User: The target is a bacterial ABM domain-containing protein: MIRINAFFVVKAGVTTAQVKAVTDELVEKSRQDAGNKGYDLFESTTQPGVYMFCESWENSELLDKHAHSEHFTRLVPQLESLCEKGLSIEKFER

The starting nanobody, numbered sequentially along its chain, is: EVQLVESGGGLVQPGGSLRLSCAASGFLLRFFDMSWVRQAPGKGLEWIGRIEGNGNIDYNPSLKSLVTISRDNSKNTLYLQMNSLRAEDTATYYCAKSKDFLTIARSLGELAYWGQGTTVTVSS

In silico complex, binder last:
Amino acid sequence: MIRINAFFVVKAGVTTAQVKAVTDELVEKSRQDAGNKGYDLFESTTQPGVYMFCESWENSELLDKHAHSEHFTRLVPQLESLCEKGLSIEKFER
Amino acid sequence: EVQLVESGGGLVQPGGSLRLSCAASGFLLRFFDMSWVRQAPGKGLEWIGRIEGNGNIDYNPSLKSLVTISRDNSKNTLYLQMNSLRAEDTATYYCAKSKDFLTIARSLGELAYWGQGTTVTVSS
């Protein structure tokens, strides 16, 4: 099982609505990817504008397939355009 | 589909400089280890260096003073800056992608996707 924590920090003035306009589709489609065992987005309660995707994947092969998916390659650049700091990803084997 | 297209090669005089580009499509290059590799005529492959997904860069020690690897994530493009070029730097230059998301490619055999290459000729 592969666990992913993917952090990002949005630019000043970016609204929750702007974030959700990208991330809702990314979450929905990523949950449908083969081997996804969990995929959700959290916001820090102590650091406004700091978010984390919390993901679980069956194995590295299926995670790699997700990383090459149409929704990942289209939506991640859109998300990162809203970010002061784009995705910072921690990968764990469990 | 994964595609890598190198450009910027050509004829250059000794002591000259070139910047090579590698345009990537079908994936976001910043999340994968990307390497530059070259092959001189009649020779084997020589690894030049790697930029990791986290931005860490590692160079072949024998080439470290001559090359700089960089990337522009907004353009999904990898670069190789070469300076003080010599006749021995005449080669076909390739960019290559690791197979796995966020995994360091430890050997040339772990580079799953290669571009067509761009030829650099250093001659008077």

Expert: All structures and binding outcomes here are computed predictions, with no affinity measurements behind them.

User: What does L28→K + D100→R do to the binder?

Expert: Predicted affinity decreases sharply. In the starting design, L28 in CDR1 lies against target F72, T73, V76 and P77, a largely nonpolar helical patch, while D100 in CDR3 sits near the like-charged target D64. The variant cannot be placed reliably, so its contacts are unknown. Putting a charged lysine on that patch is a plausible cost, but this step does not separate the edits. The starting design remains the reference, the best so far, against which the next edit is judged.

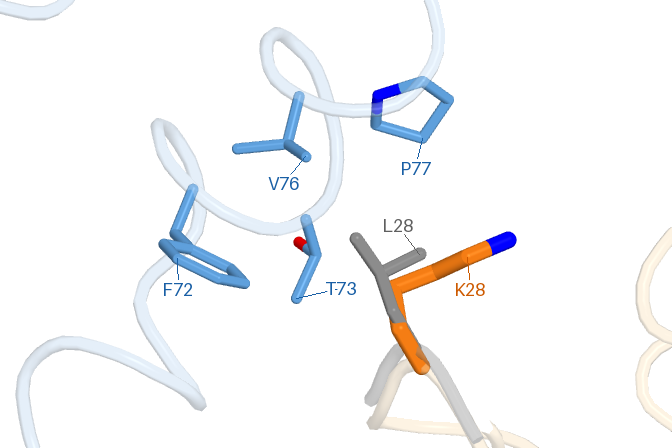
Binder edit L28→K beside target F72, T73, V76 and P77, with the old side chain gray, the new one orange and target residues blue. Each close-up shows one of several predicted models, with close polar atoms joined by dashes; the text counts only contacts that most of the models share.

User: What about R30→S?

Expert: This is computed to be strongly unfavorable, and the reference stays. R30 in CDR1 forms a salt bridge with target E80 and a hydrogen bond to the backbone of target L87. With serine, no dependable binding arrangement emerges. Serine is uncharged and much shorter, so it probably cannot replace either interaction.

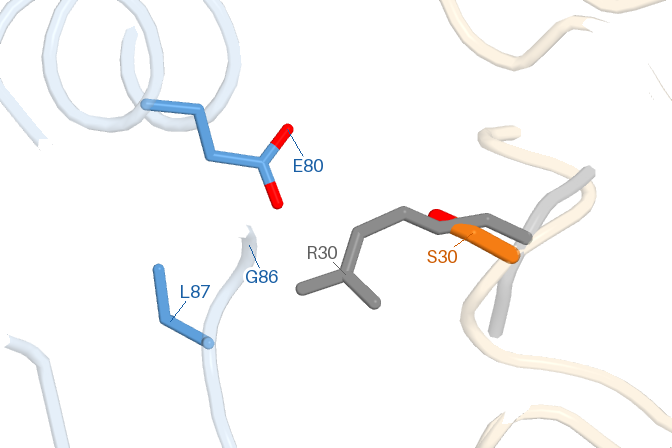
Binder edit R30→S with target E80, G86 and L87.

User: How does I104→V fare?

Expert: Predicted binding is essentially unchanged. Neither isoleucine nor valine at this CDR3 position keeps a consistent contact with the target, which may be why trimming the side chain matters so little. The edit is not carried forward.

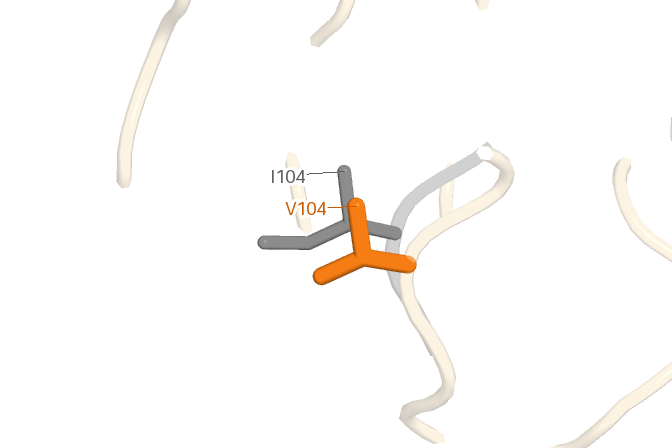
Binder edit I104→V, with no target residue near enough to draw.

User: And F27→H?

Expert: The variant is predicted to bind far worse, so F27 stays. This CDR1 phenylalanine only grazes target H68 and T73, yet the histidine variant has no reliable placement. Such light contacts do not explain the loss. The phenyl ring may support the shape of CDR1 in a way the more polar histidine cannot.

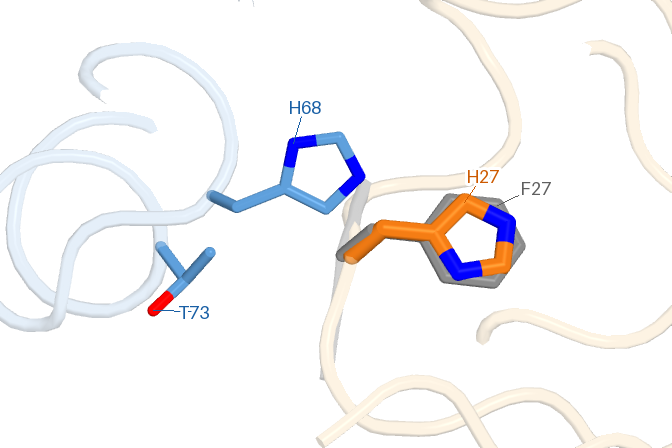
Binder edit F27→H near target H68 and T73.

User: What happens with G26→L + F31→Y?

Expert: The modelled interface deteriorates, and the pair is dropped. Both positions are in CDR1. Binder residue 26 brushes target H68 and T73 as either glycine or leucine. Binder F31 rests against target F72, V76, L87 and I89; tyrosine keeps these contacts except L87 and adds a hydrogen bond to target E80. The cost could come from that trade or from losing glycine's backbone flexibility, and this step alone cannot say which.

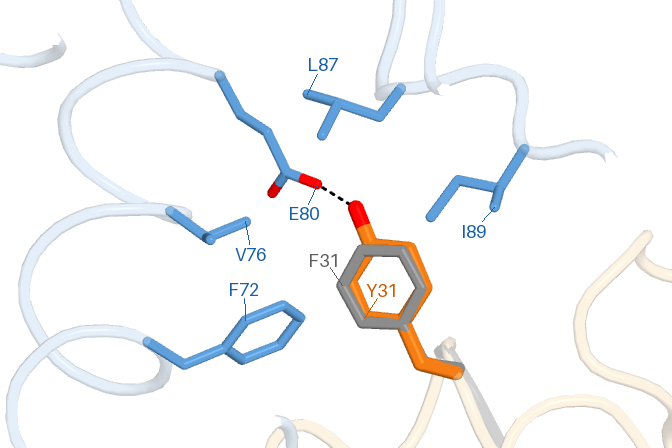
Binder edit F31→Y among target F72, V76, E80, L87 and I89.

User: What comes of K99→Y + T103→W?

Expert: Predicted binding is reduced. In CDR3, residue 99 has only marginal contact with target D64 before and after. Binder T103 hydrogen-bonds to target K91, whereas tryptophan there finds no lasting contact. Losing a small hydroxyl partner for the lysine is a reasonable explanation, although the tyrosine may contribute too. Neither edit is kept.

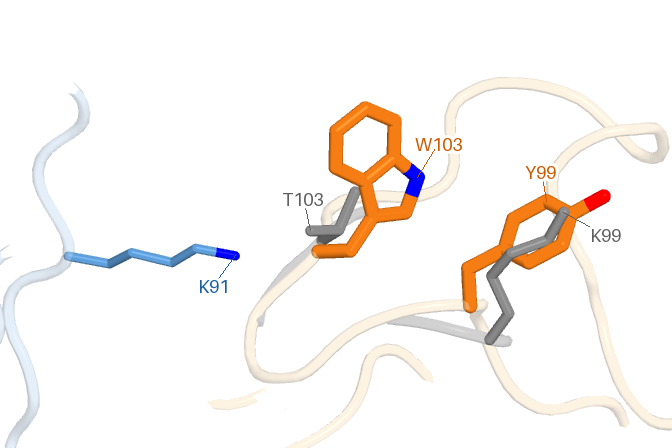
Binder edits K99→Y + T103→W with target K91.

User: What does D100→K do?

Expert: Predicted affinity increases, and this variant becomes the reference. Binder D100 holds a negative charge close to target D64, while the lysine lightly touches target S60 and D64. Because those contacts are faint, the gain probably comes from relieving repulsion. It occurs even though binder F31 loses its packing against target L87. Since a positive charge is accepted here, L28→K becomes the likelier culprit in the first step, though arginine and lysine need not behave alike.

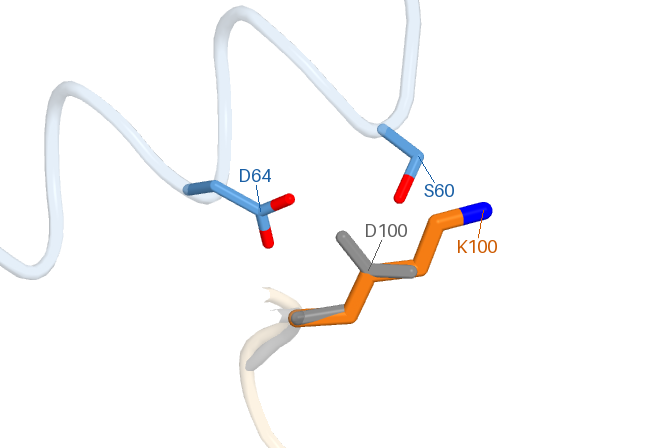
Binder edit D100→K beside target S60 and D64.

User: How about I57→T + K99→E?

Expert: The pair is computed to be favorable, and both edits join K100 in the reference. Residue 57 in CDR2 has no stable target contact in either form, and binder residue 99 skims target D64 and H68 as lysine or glutamate. Elsewhere, binder F32 gains packing against target A67, which may reflect a small shift in how the loops sit. The contacts at the edited positions do not explain the gain, and neither edit can be credited alone.

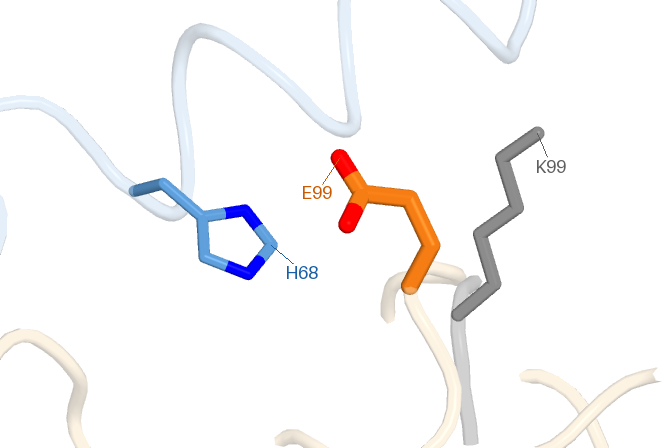
Binder edit K99→E near target H68.

User: What is the result of R30→K + K100→D?

Expert: Predicted binding is greatly reduced, and the reference holds. Binder R30 engages target E80 and the L87 backbone, and binder K100 lies at the edge of target D64, but the variant yields no trustworthy complex. Lysine keeps the charge at position 30 while lacking arginine's reach and broad hydrogen-bonding group. Aspartate at 100 reverses an earlier gain and presumably restores the repulsion. Both may contribute.

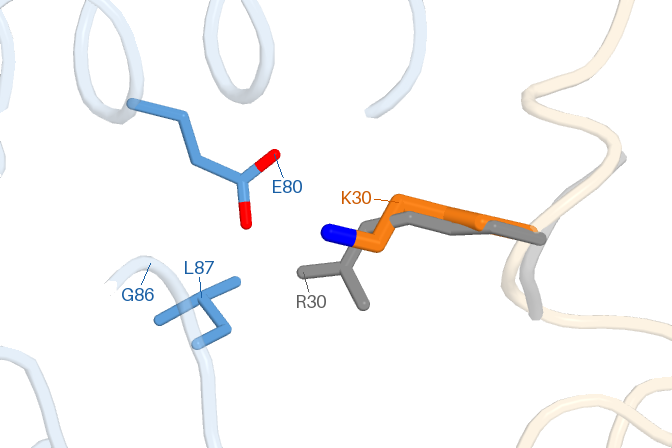
Binder edit R30→K, with the variant laid onto the earlier design's pose, beside target E80, G86 and L87.

User: And G26→L + L102→S?

Expert: The modelled interface deteriorates severely, so neither edit is adopted. In the reference, L102 in CDR3 packs against I89 on a target strand, and binder G26 just reaches target H68 and T73. The variant's position on the target is uncertain. A small polar serine would likely give up the hydrophobic contact with I89. However, G26→L also appears in an earlier unfavorable pair, so it may share the blame.

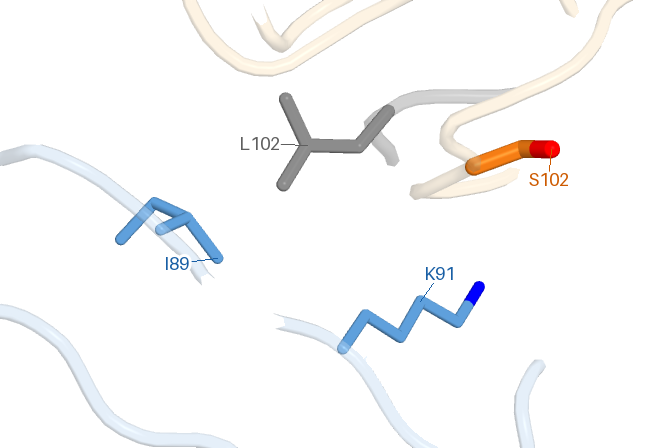
Binder edit L102→S with target I89 and K91.

User: What does G53→A do?

Expert: Predicted affinity decreases steeply. G53 in CDR2 makes no persistent contact with the target, and the alanine variant has no convincing bound arrangement, so the contacts offer no explanation. Glycine fits tight spaces and backbone angles that other residues do not, and the binder may need that here. G53 stays.

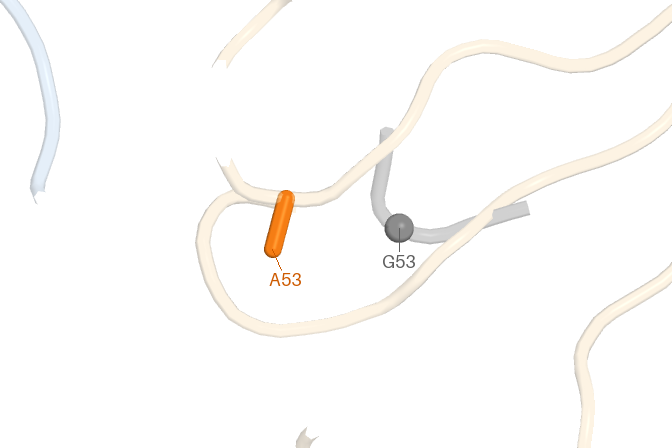
Binder edit G53→A, with no target residue close enough to show.

User: How does E99→I compare?

Expert: Predicted binding stays about level, and the reference keeps E99. Glutamate and isoleucine both make only glancing contact with target D64 and H68. That an acidic and a nonpolar side chain fare alike suggests the negative charge at this binder position is not itself important.

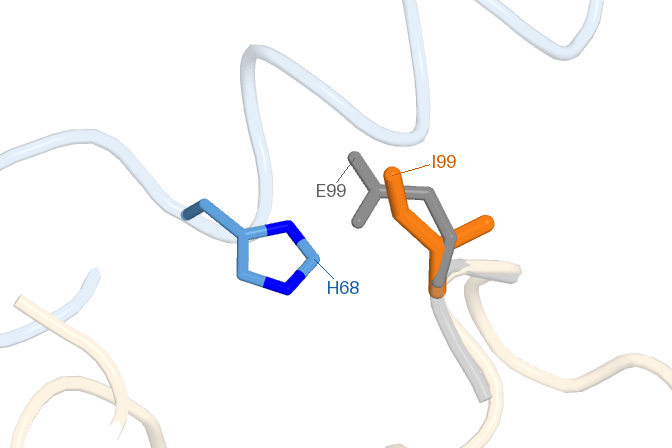
Binder edit E99→I near target H68.

User: What about F27→M + K97→E?

Expert: This variant is predicted to bind worse and is set aside. Methionine at binder position 27 grazes target H68 and T73, as phenylalanine does. K97 in CDR3 both hydrogen-bonds to and packs against target H68; glutamate keeps a hydrogen bond but loses the packing. Binder F101 gains contact with target I89, evidently without making up the difference. The lost packing, the reversed charge or altered support for CDR1 could each be responsible.

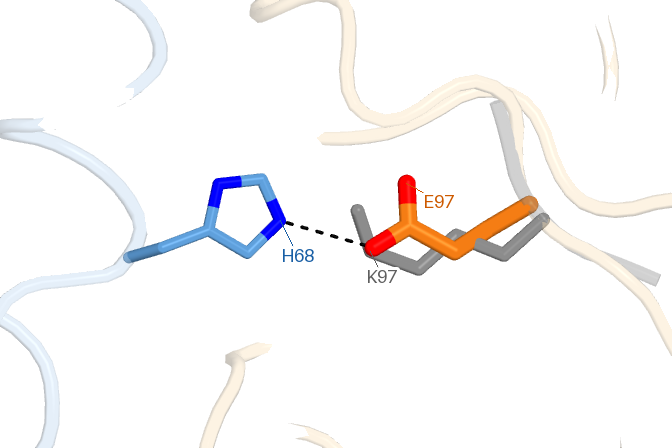
Binder edit K97→E beside target H68.

User: What happens with L28→P + R30→S?

Expert: The combination is computed to be highly unfavorable, leaving the reference as it is. Binder L28 covers target F72, T73, V76 and P77, and binder R30 holds target E80 and the L87 backbone; the variant gives no reliable structure to compare. R30→S causes a large predicted loss by itself, so it may account for this one. Proline could also distort CDR1, but its effect is not isolated.

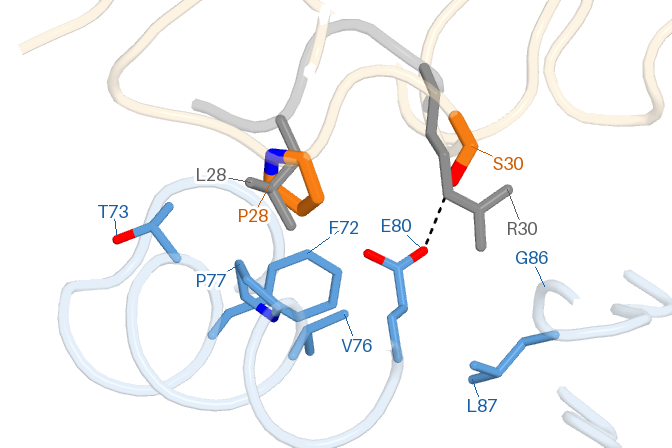
Binder edits L28→P + R30→S with target F72, T73, V76, P77, E80 and L87.

User: What does F31→Y do alone?

Expert: The modelled interface improves, and Y31 enters the reference. The ring still packs against target F72, V76 and I89, and the residue now hydrogen-bonds to target E80. Tyrosine seems to suit a nonpolar patch with an acidic residue at its rim. This points toward G26→L as the problem in the earlier pairing, though the background differs: here binder F31 has already lost its contact with target L87, so tyrosine has less to give up.

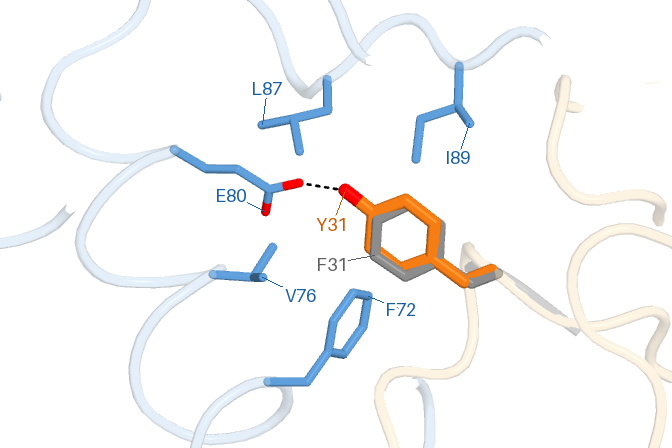
Binder edit F31→Y with target F72, V76, E80, L87 and I89.

User: And E99→H + A112→P?

Expert: Predicted binding is improved, and both CDR3 edits are carried forward. Where binder E99 only brushes target D64 and H68, histidine packs against both. Its ring may fill that space better while removing a negative charge near D64. Binder residue 112 has no sustained target contact as alanine or proline, though proline might stiffen the loop. The new packing is the visible change, but the gain belongs to the pair.

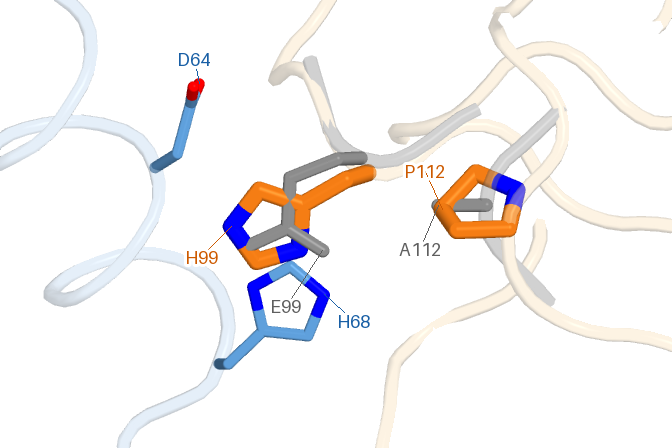
Binder edits E99→H + A112→P with target D64 and H68.

User: Which design is best overall?

Expert: The current reference, which carries F31→Y + I57→T + K99→H + D100→K + A112→P relative to the start. It is predicted to bind far better than the starting design, and its interface is modelled with confidence.

Its sequence is: EVQLVESGGGLVQPGGSLRLSCAASGFLLRYFDMSWVRQAPGKGLEWIGRIEGNGNTDYNPSLKSLVTISRDNSKNTLYLQMNSLRAEDTATYYCAKSHKFLTIARSLGELPYWGQGTTVTVSS

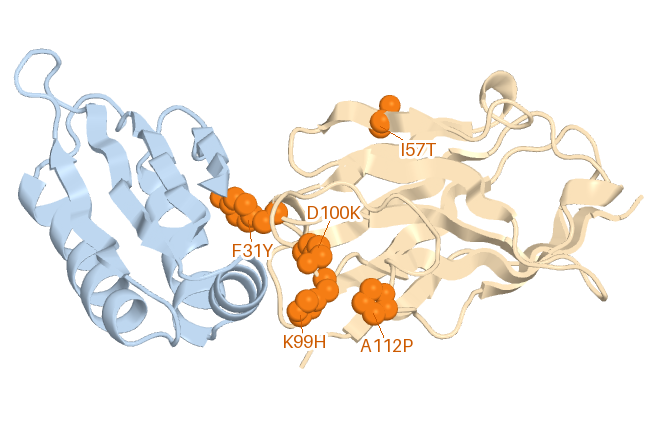
The whole final complex, with the target pale blue, the binder pale orange and side chains that differ from the start as orange spheres.

User: What does this target want from a binder?

Expert: The predictions favor nonpolar packing bordered by matched charges and hydrogen bonds. In CDR1, that means a hydrophobic L28 on target F72, T73, V76 and P77, a long cationic R30 paired with target E80, and Y31 covering target F72, V76 and I89 while hydrogen-bonding to E80. The binder's aromatic F32 rests on target A67 and H68.

In CDR3, they favor K97 hydrogen-bonding to target H68, H99 lying against target D64 and H68, and a positive K100, which forms a salt bridge with target D64 in the final model. Binder F101 packs against target L63 and A67, with its backbone hydrogen-bonded to target D64 and K91. The binder's nonpolar L102 meets target I89, and its small polar T103 bonds to target K91. Support for F32 and F101 comes from modelled contacts alone, and L28, K97, H99, L102 and T103 are tested only in paired edits.

The predictions argue against an acidic residue at binder position 100 and against giving up R30. More tentatively, they disfavor polar replacements for L28 or L102, an acid at 97, and bulk at 26 or 103. They also favor keeping binder F27 and G53, where edits bring large predicted losses despite little or no contact with the target.